# Minibinder variants against a Micrococcales phosphonate metabolism protein

The target is a phosphonate metabolism protein from Micrococcales.

Target sequence: MSRYAVYAVPGAGDGDAPEAVRLARAVDAWYTRDDVQDLTVDARRYGFHATLKAPFRLAAGRTEAELRQAADDFAAARNPVMIPRIRAAAIGGFRALLPYGEDPGLDSLAADVVRRFEEFRAPLGEADIRRRRPERLTQRQRELLERWGYPYVLDEFRFHLTLTDNVPAERAPEIDAALGEHFAEVAGADVPVTSIVISVEPEPGAAFRILSVHPFVPSPSLETA

Starting binder: MSENQKRFIELIEEFVKRGGVMTQQDLEEAFDLYFQGLVKYLTPEQKKVAEKIMDVMDEMFMQ

Predicted complex (target, then binder):
Amino acid sequence: MSRYAVYAVPGAGDGDAPEAVRLARAVDAWYTRDDVQDLTVDARRYGFHATLKAPFRLAAGRTEAELRQAADDFAAARNPVMIPRIRAAAIGGFRALLPYGEDPGLDSLAADVVRRFEEFRAPLGEADIRRRRPERLTQRQRELLERWGYPYVLDEFRFHLTLTDNVPAERAPEIDAALGEHFAEVAGADVPVTSIVISVEPEPGAAFRILSVHPFVPSPSLETA
Amino acid sequence: MSENQKRFIELIEEFVKRGGVMTQQDLEEAFDLYFQGLVKYLTPEQKKVAEKIMDVMDEMFMQ
């Protein structure tokens, strides 16, 4: 059974800004490094991405074609947003590129994606809910899990571009140093998000692939920059 | 020992062997076996490892 996700993928669109292309190339090179292969197995399976709506199975009566059309319609009503001053950081054991500071545009985009595409999401199965460990979540996170199928949405959302799987504490100093050196040239850049991406997992455990890229309407300020 | 008990111990041993590295698929399998109550058949040392695996599982869904 296929799953679908709605992602931001800097560099996925034709003619993306140089900063987005450089970032995508740096991430591809990071995933290719021999010294981190065991810590990027799942990151590589998902592909370079920021999650806007977590992977879901299609709701009964919904089709892939309808999902792609909804993504086109969604994107046609939007302008690019910026990821300000990206930097590598930890989220628990995982490493990602995070925006430095707040950007209401990123939070707004993610919230709108979660709401707009909810009609395409099938309910989680009992096992999937159990794996989220609701007893360890806050009350707010449990409410969000029940409503949206994922606890880290809306006011619990934190934009990030995943770089690693879980890094054991013993390896963290070396991996953090390698991240700092590898991403030094792109660190601190402002990177535009100019599209949403529909990605598909064709079968459980298979690699995610980009199904379609849905570009936003160009912003006049970005055209003159 | 049941097949599920053997598999759970195998996942625990692999986690230790790899220094705490485990894929999402293996984490989910280990969680399902933990939830079946198989932790009661583990040694105290194995139980400590199983709890570390559950902590990694909790962090997996933060991304």
């Amino acid at each position: 059974m296929s799953r679908y996700a709605v992602y931001a993928v800097p560099g996925a669109g034709d003619g993306d800004a140089p900063e987005a292309v450089r970032l995508a190339r740096a991430v591809d090179a990071w995933y290719t490094r021999d010294d981190v292969q065991d810590l990027t197995v799942d990151a590589r399976r998902y592909g370079f991405h920021a999650t806007l709506k977590a992977p879901f199975r299609l709701a009964a009566g919904r089709t892939e074609a309808e999902l792609r059309q909804a993504a086109d319609d969604f994107a046609a009503a939007r302008n690019p947003v910026m990821i300000p001053r990206i930097r590598a950081a930890a989220i628990g054991g995982f490493r990602a590129l995070l925006p430095y500071g707040e950007d209401p545009g990123l939070d707004s985009l993610a919230a709108d994606v979660v709401r707009r595409f909810e009609e395409f999401r099938a309910p989680l199965g009992e096992a999937d809910i159990r794996r989220r460990r609701p007893e360890r979540l806050t009350q707010r996170q449990r409410e969000l899990l029940e409503r949206w199928g994922y606890p880290y949405v809306l006011d619990e959302f934190r934009f990030h571009l995943t770089l690693t799987d879980n890094v054991p504490a013993e390896r963290a100093p070396e991996i953090d140093a390698a991240l700092g050196e590898h991403f030094a040239e792109v660190a601190g850049a402002d990177v535009p998000v100019t599209s949403i991406v529909i990605s598909v997992e064709p079968e459980p455990g298979a690699a995610f692939r980009i199904l379609s890229v849905h570009p936003f309407v160009p912003s006049p300020s970005l055209e003159t920059a | 020992m049941s097949e599920n008990q053997k598999r759970f111990i195998e996942l625990i041993e692999e986690f230790v062997k790899r220094g705490g590295v485990m894929t999402q698929q293996d984490l989910e399998e280990a969680f399902d076996l933990y939830f079946q109550g198989l932790v009661k058949y583990l040694t105290p040392e194995q139980k400590k490892v199983a709890e570390k695996i559950m902590d990694v599982m909790d962090e997996m869904f933060m991304q």

All structures and outcomes here are computed rather than measured, with each effect judged by comparing the scores of predicted interfaces.

## F31W

The first candidate carries F31W in helix 2 and is far inferior to the starting design by the score. The binder's F31 lies against target R130, R131 and R133, whose long side chains offer good surfaces for an aromatic ring. With tryptophan there is no reliable placement of the binder, so a poorer fit of the larger ring is only an inference. The starting design remains the template.

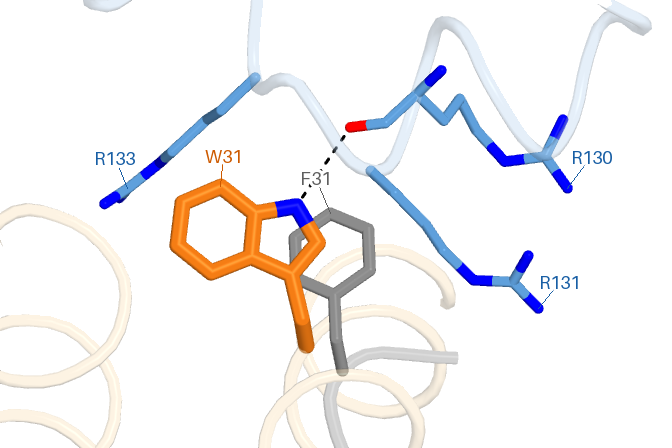
F31W, with the old side chain in gray, the new one in orange, and target R130, R131 and R133 in blue. Only one of the repeated predictions is pictured each time, with dashes for its possible hydrogen bonds; a bond that most other predictions lack is treated as absent in the text.

## M60F

M60F, in helix 3, is superior by the score and becomes the template. Methionine and phenylalanine both rest against target F94, while elsewhere the binder's E28 gains a salt bridge to target R131. The contact at position 60 does not itself explain the improvement, which may be indirect.

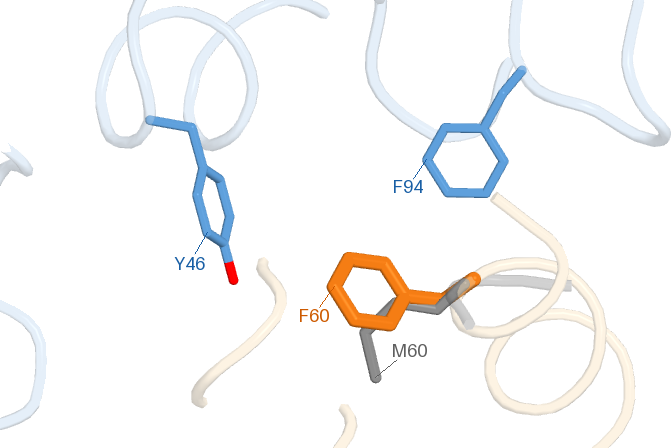
M60F with target Y46 and F94.

## Q24Y+F31Q

Changing two helix 2 residues, Q24Y+F31Q, gives a candidate that is far inferior by the score. In the template, Q24 hydrogen bonds to target R45 and Y46 and, through its backbone, to D42. Tyrosine may be unable to reproduce that network, and F31Q also takes the ring away from the target's arginines. The modelled complex is too uncertain to show new contacts, and neither mutation can be blamed alone.

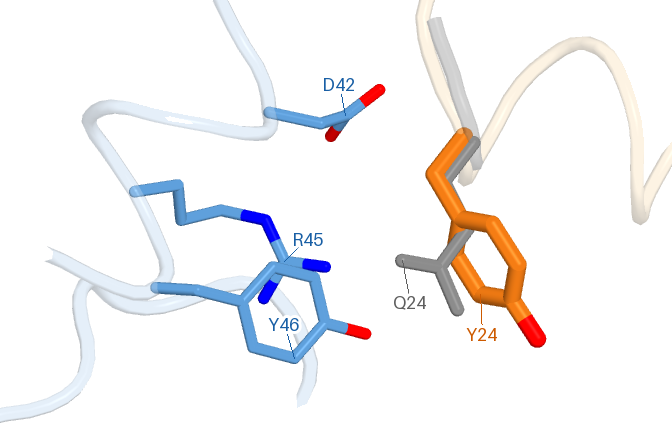
Q24Y, overlaid on the template's pose, with target D42, R45 and Y46.

## V21H+V56H

By the score, V21H+V56H is inferior to the template. In the loop before helix 2, the binder's V21 touches target L39 and P168. Histidine keeps L39, exchanges P168 for D165, and hydrogen bonds to D165 and the backbone of target D38. In helix 3, H56 meets target N166 as valine does.

The binder's M54 adds a backbone hydrogen bond to target R133, but E28 loses its salt bridge. Extra hydrogen bonds need not help, since polar groups must give up water to form them.

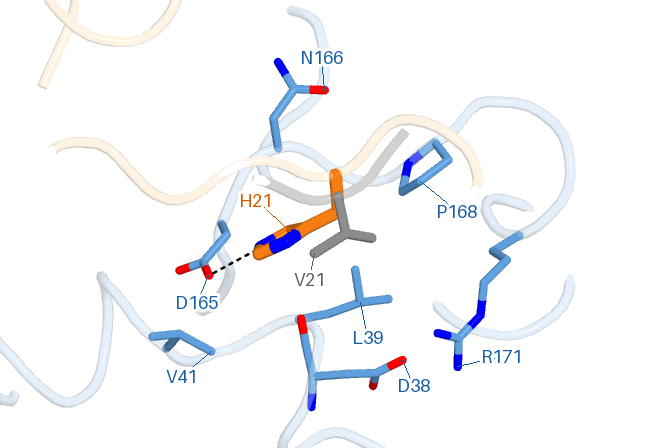
V21H among target D38, L39, V41, D165, N166, P168 and R171.

## V21I+F61Y

The candidate with V21I+F61Y is superior by the score, and both mutations join M60F in the template. Isoleucine preserves the loop's contacts with target L39 and P168 and also reaches D38. In helix 3, Y61 lies against target R131 and R132, as phenylalanine does. The binder's F60 picks up target D42, while its T23 loses target V41. Fuller nonpolar packing at position 21 is a plausible cause, though the two mutations are not tested separately.

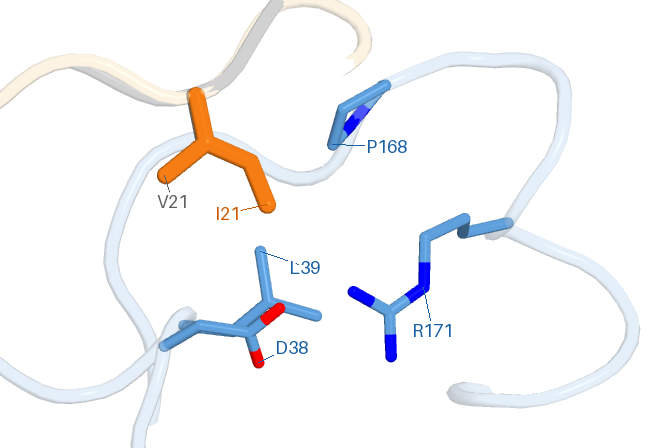
V21I with target D38, L39, P168 and R171.

## D32Q+V56Q

With D32Q+V56Q, the design is far inferior by the score. On helix 2, D32 forms a salt bridge with target R131, which neutral glutamine hardly reaches. The binder's E28 also stops packing against that arginine, whereas Q56 maintains the contact with target N166. Other contacts rearrange, with the binder's F60 moving from target D42 to Y46. The lost charge pair is the likeliest explanation, but V56Q may contribute.

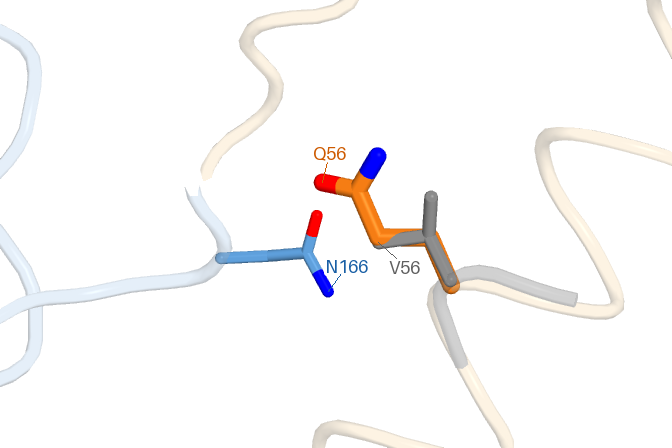
V56Q beside target N166.

## V56S+E59D

V56S+E59D shrinks two helix 3 side chains and proves inferior by the score. In the template both engage target N166, V56 by packing and E59 by a hydrogen bond. Serine only grazes N166, and aspartate keeps a hydrogen bond to the backbone of target G93 but loses the one to N166. The binder's E28 salt bridge also disappears. Since the charge at position 59 is unchanged, insufficient reach is a reasonable reading.

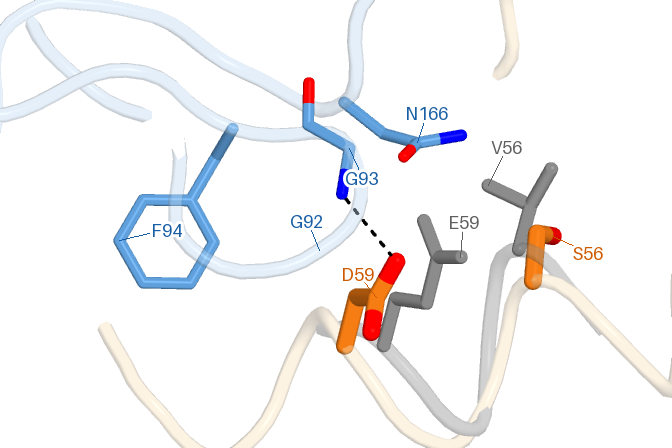
E59D and V56S with target G92, G93, F94 and N166.

## F35E+F60A

F35E+F60A comes out about level with the template by the score and is not carried forward. The binder's F35, in helix 2, leans on target R130, and its F60 on target D42 and F94. Both replacements make only marginal contact. The E28 salt bridge is lost too, while the binder's T23 and M54 gain contacts with target V41 and R133, respectively. Neither ring appears essential, although opposing effects could be cancelling.

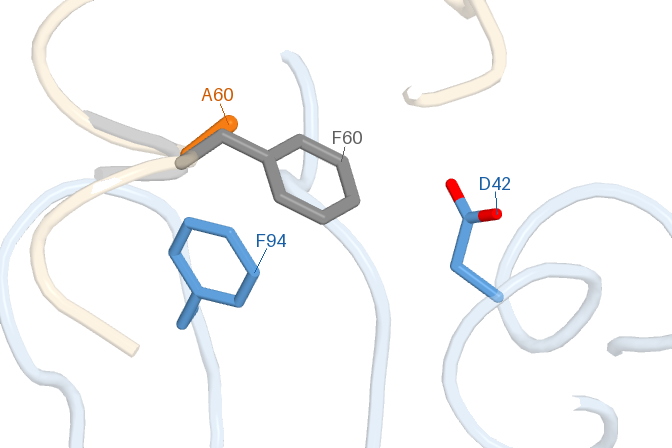
F60A with target D42 and F94.

## E28G+M57R

The E28G+M57R candidate is inferior by the score. Both original residues lie against target R131, one from helix 2 and the other from helix 3. Glycine gives up the packing and salt bridge of E28. R57 stays in contact and adds a hydrogen bond to the R131 backbone, but the binder shifts on the target. Removing an acid and adding a base is probably unfavorable beside so many arginines, and glycine may also loosen the helix.

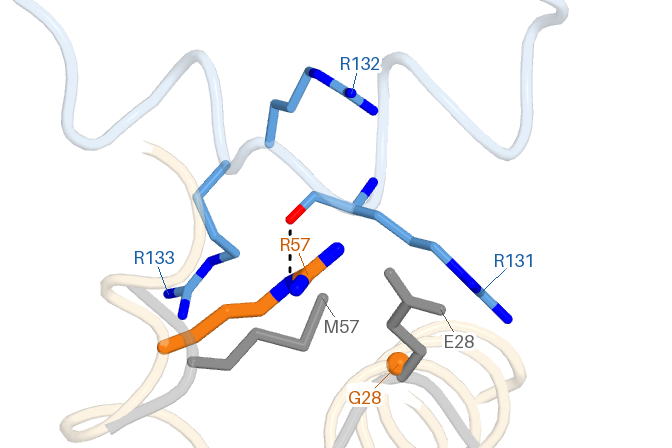
M57R and E28G with target R131, R132 and R133.

## F31Q+M62W

Pairing the mutations F31Q+M62W leaves the design inferior by the score. Q31 retains target R131 and hydrogen bonds to its backbone, but lacks the ring's contacts with R130 and R133. At the end of helix 3, M62 touches only target Y152, whereas tryptophan also spreads over I91, R158 and H160 and makes a backbone hydrogen bond to Y150.

Elsewhere, the binder's D55 gains a salt bridge to target R133 and its D58 loses one to R136. The broader contact at position 62 apparently fails to offset the losses, though its own effect is unknown.

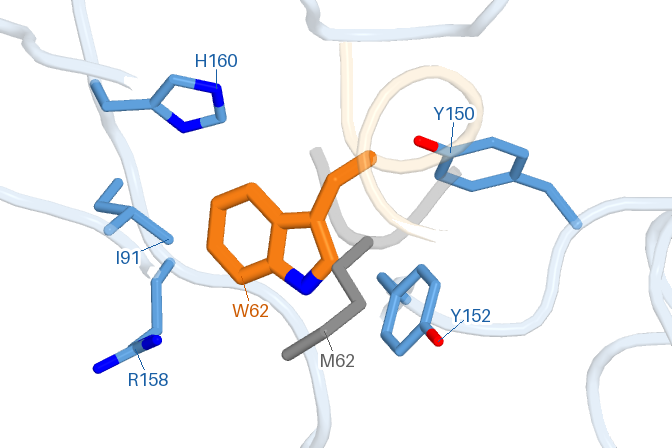
M62W among target I91, Y150, Y152, R158 and H160.

## Y61D

On its own, Y61D is inferior by the score. The tyrosine lies along target R131 and R132, while aspartate makes only glancing contact with F94, R132, Y150 and H160. Its binder neighbors E59, F60 and Q63 each lose a contact as well. An acid might seem a natural partner for arginines, but this position appears to need the surface of a ring.

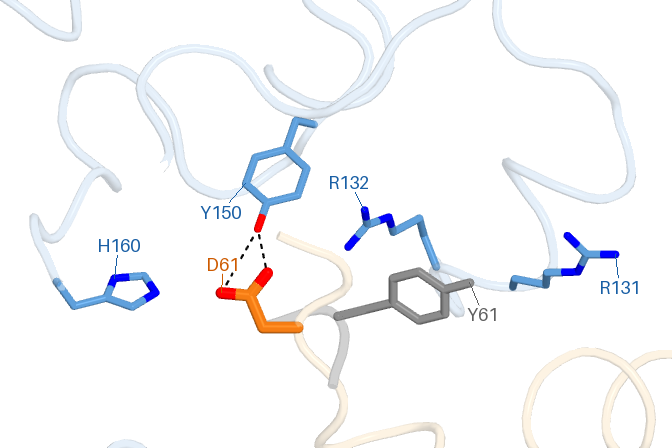
Y61D with target R131, R132, Y150 and H160.

## F31W+Y61W

The double tryptophan candidate, F31W+Y61W, is inferior to the template by the score. Here W31 touches the same three target arginines as phenylalanine, so the larger ring can be accommodated. W61 keeps target R132, trades packing on R131 for a hydrogen bond to its backbone, and bonds through its own backbone to Y150. The binder's E28 salt bridge is lost. The added bulk may disturb the arrangement around R131, but the contacts do not settle which mutation costs more.

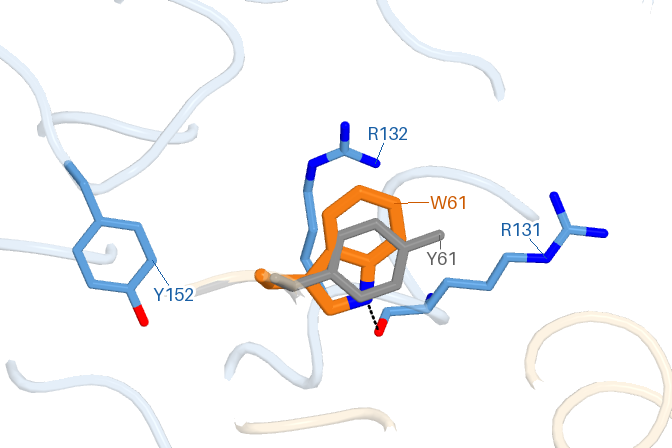
Y61W with target R131, R132 and Y152.

## E59L

E59L, a single mutation in helix 3, is inferior by the score. Glutamate hydrogen bonds to target N166 and the backbone of G93. The leucine side chain can do neither and scarcely meets the surrounding surface. With no other contacts changing, the loss of these polar interactions is the natural explanation.

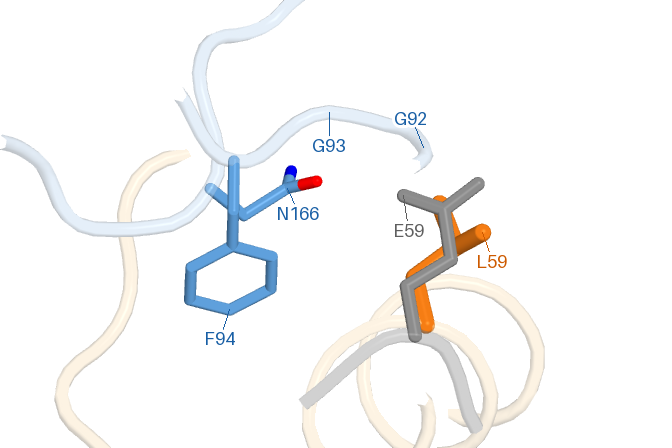
E59L with target G92, G93, F94 and N166.

## T23V+F60V

T23V+F60V is superior by the score and becomes the new template. In the binder's loop, T23 only brushes target V41 and D42. Valine, with a methyl in place of the hydroxyl, settles against V41. V60 gives up the ring's contacts with target D42 and F94 and just skims N166.

The binder's Y61 gains a backbone hydrogen bond to target R132, while its Q24 and E59 lose hydrogen bonds to target R45 and N166, respectively. A better nonpolar match at position 23 could explain the gain, as could helix 3 adjusting around a smaller residue.

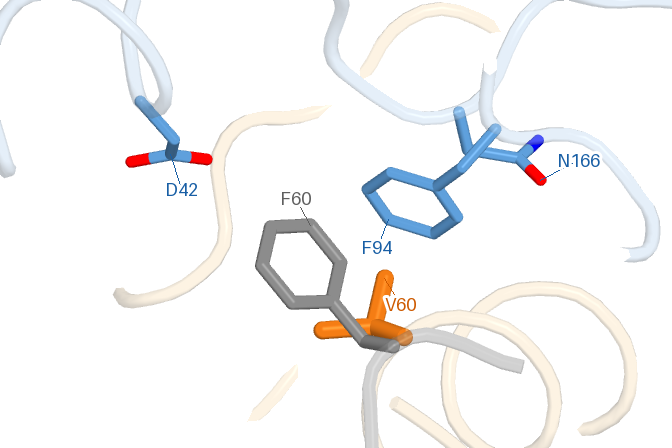
F60V with target D42, F94 and N166.

## E28W+D32W

Introducing E28W+D32W into helix 2 makes the candidate far inferior by the score, and the template stands. Both acids form salt bridges with target R131. The tryptophans remove those charges and add considerable bulk one turn apart. No trustworthy binding arrangement emerges, so lost charge pairing and crowding cannot be told apart.

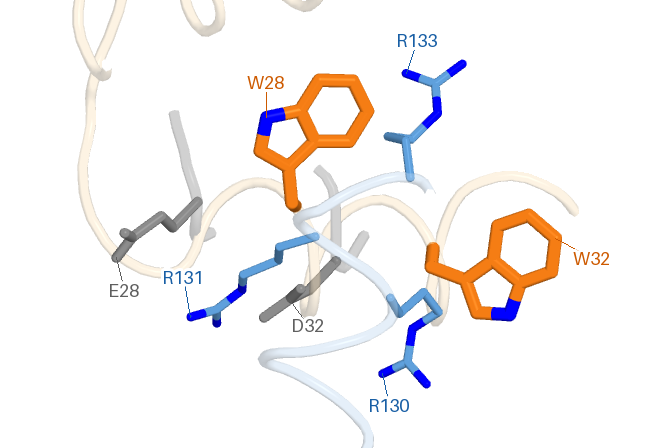
E28W and D32W, overlaid on the template's pose, with target R130, R131 and R133.

## What the target wants from a binder

The best design of the series carries V21I+T23V+M60V+F61Y relative to the start. It is far superior to the starting design by the score, and its interface is predicted with confidence.

Final binder: MSENQKRFIELIEEFVKRGGIMVQQDLEEAFDLYFQGLVKYLTPEQKKVAEKIMDVMDEVYMQ

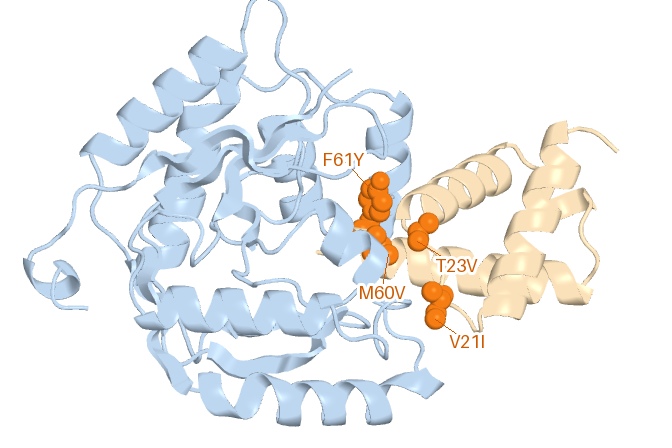
The final complex, with the target in pale blue, the binder in pale orange, and side chains that differ from the start as orange spheres.

The predictions favor a binder that surrounds the target's arginine stretch, R130 to R133, with both acids and rings. The binder's E28 and D32 pair with target R131, and its D58 with R133 and R136, while binder F31, M57 and Y61 supply the packing. Phenylalanine fares best of the residues tried at position 31, and a ring of moderate size suits position 61.

Around this center, the predictions favor branched nonpolar residues at binder positions 21 and 23, facing target L39, P168 and V41. The best design also keeps Q24 for hydrogen bonds to target D42 and Y46, V56 against target N166, and E59 reaching the backbone of target G93. Binder positions 35 and 60 look more permissive, and position 60 needs no large side chain.

The changes to avoid are removing the acids that face target R131, replacing the binder's rings at 31 or 61 with polar side chains or tryptophan, and putting leucine at 59. Much of this evidence comes from paired mutations, so the firmest warnings are against F31W, Y61D and E59L, each tested alone.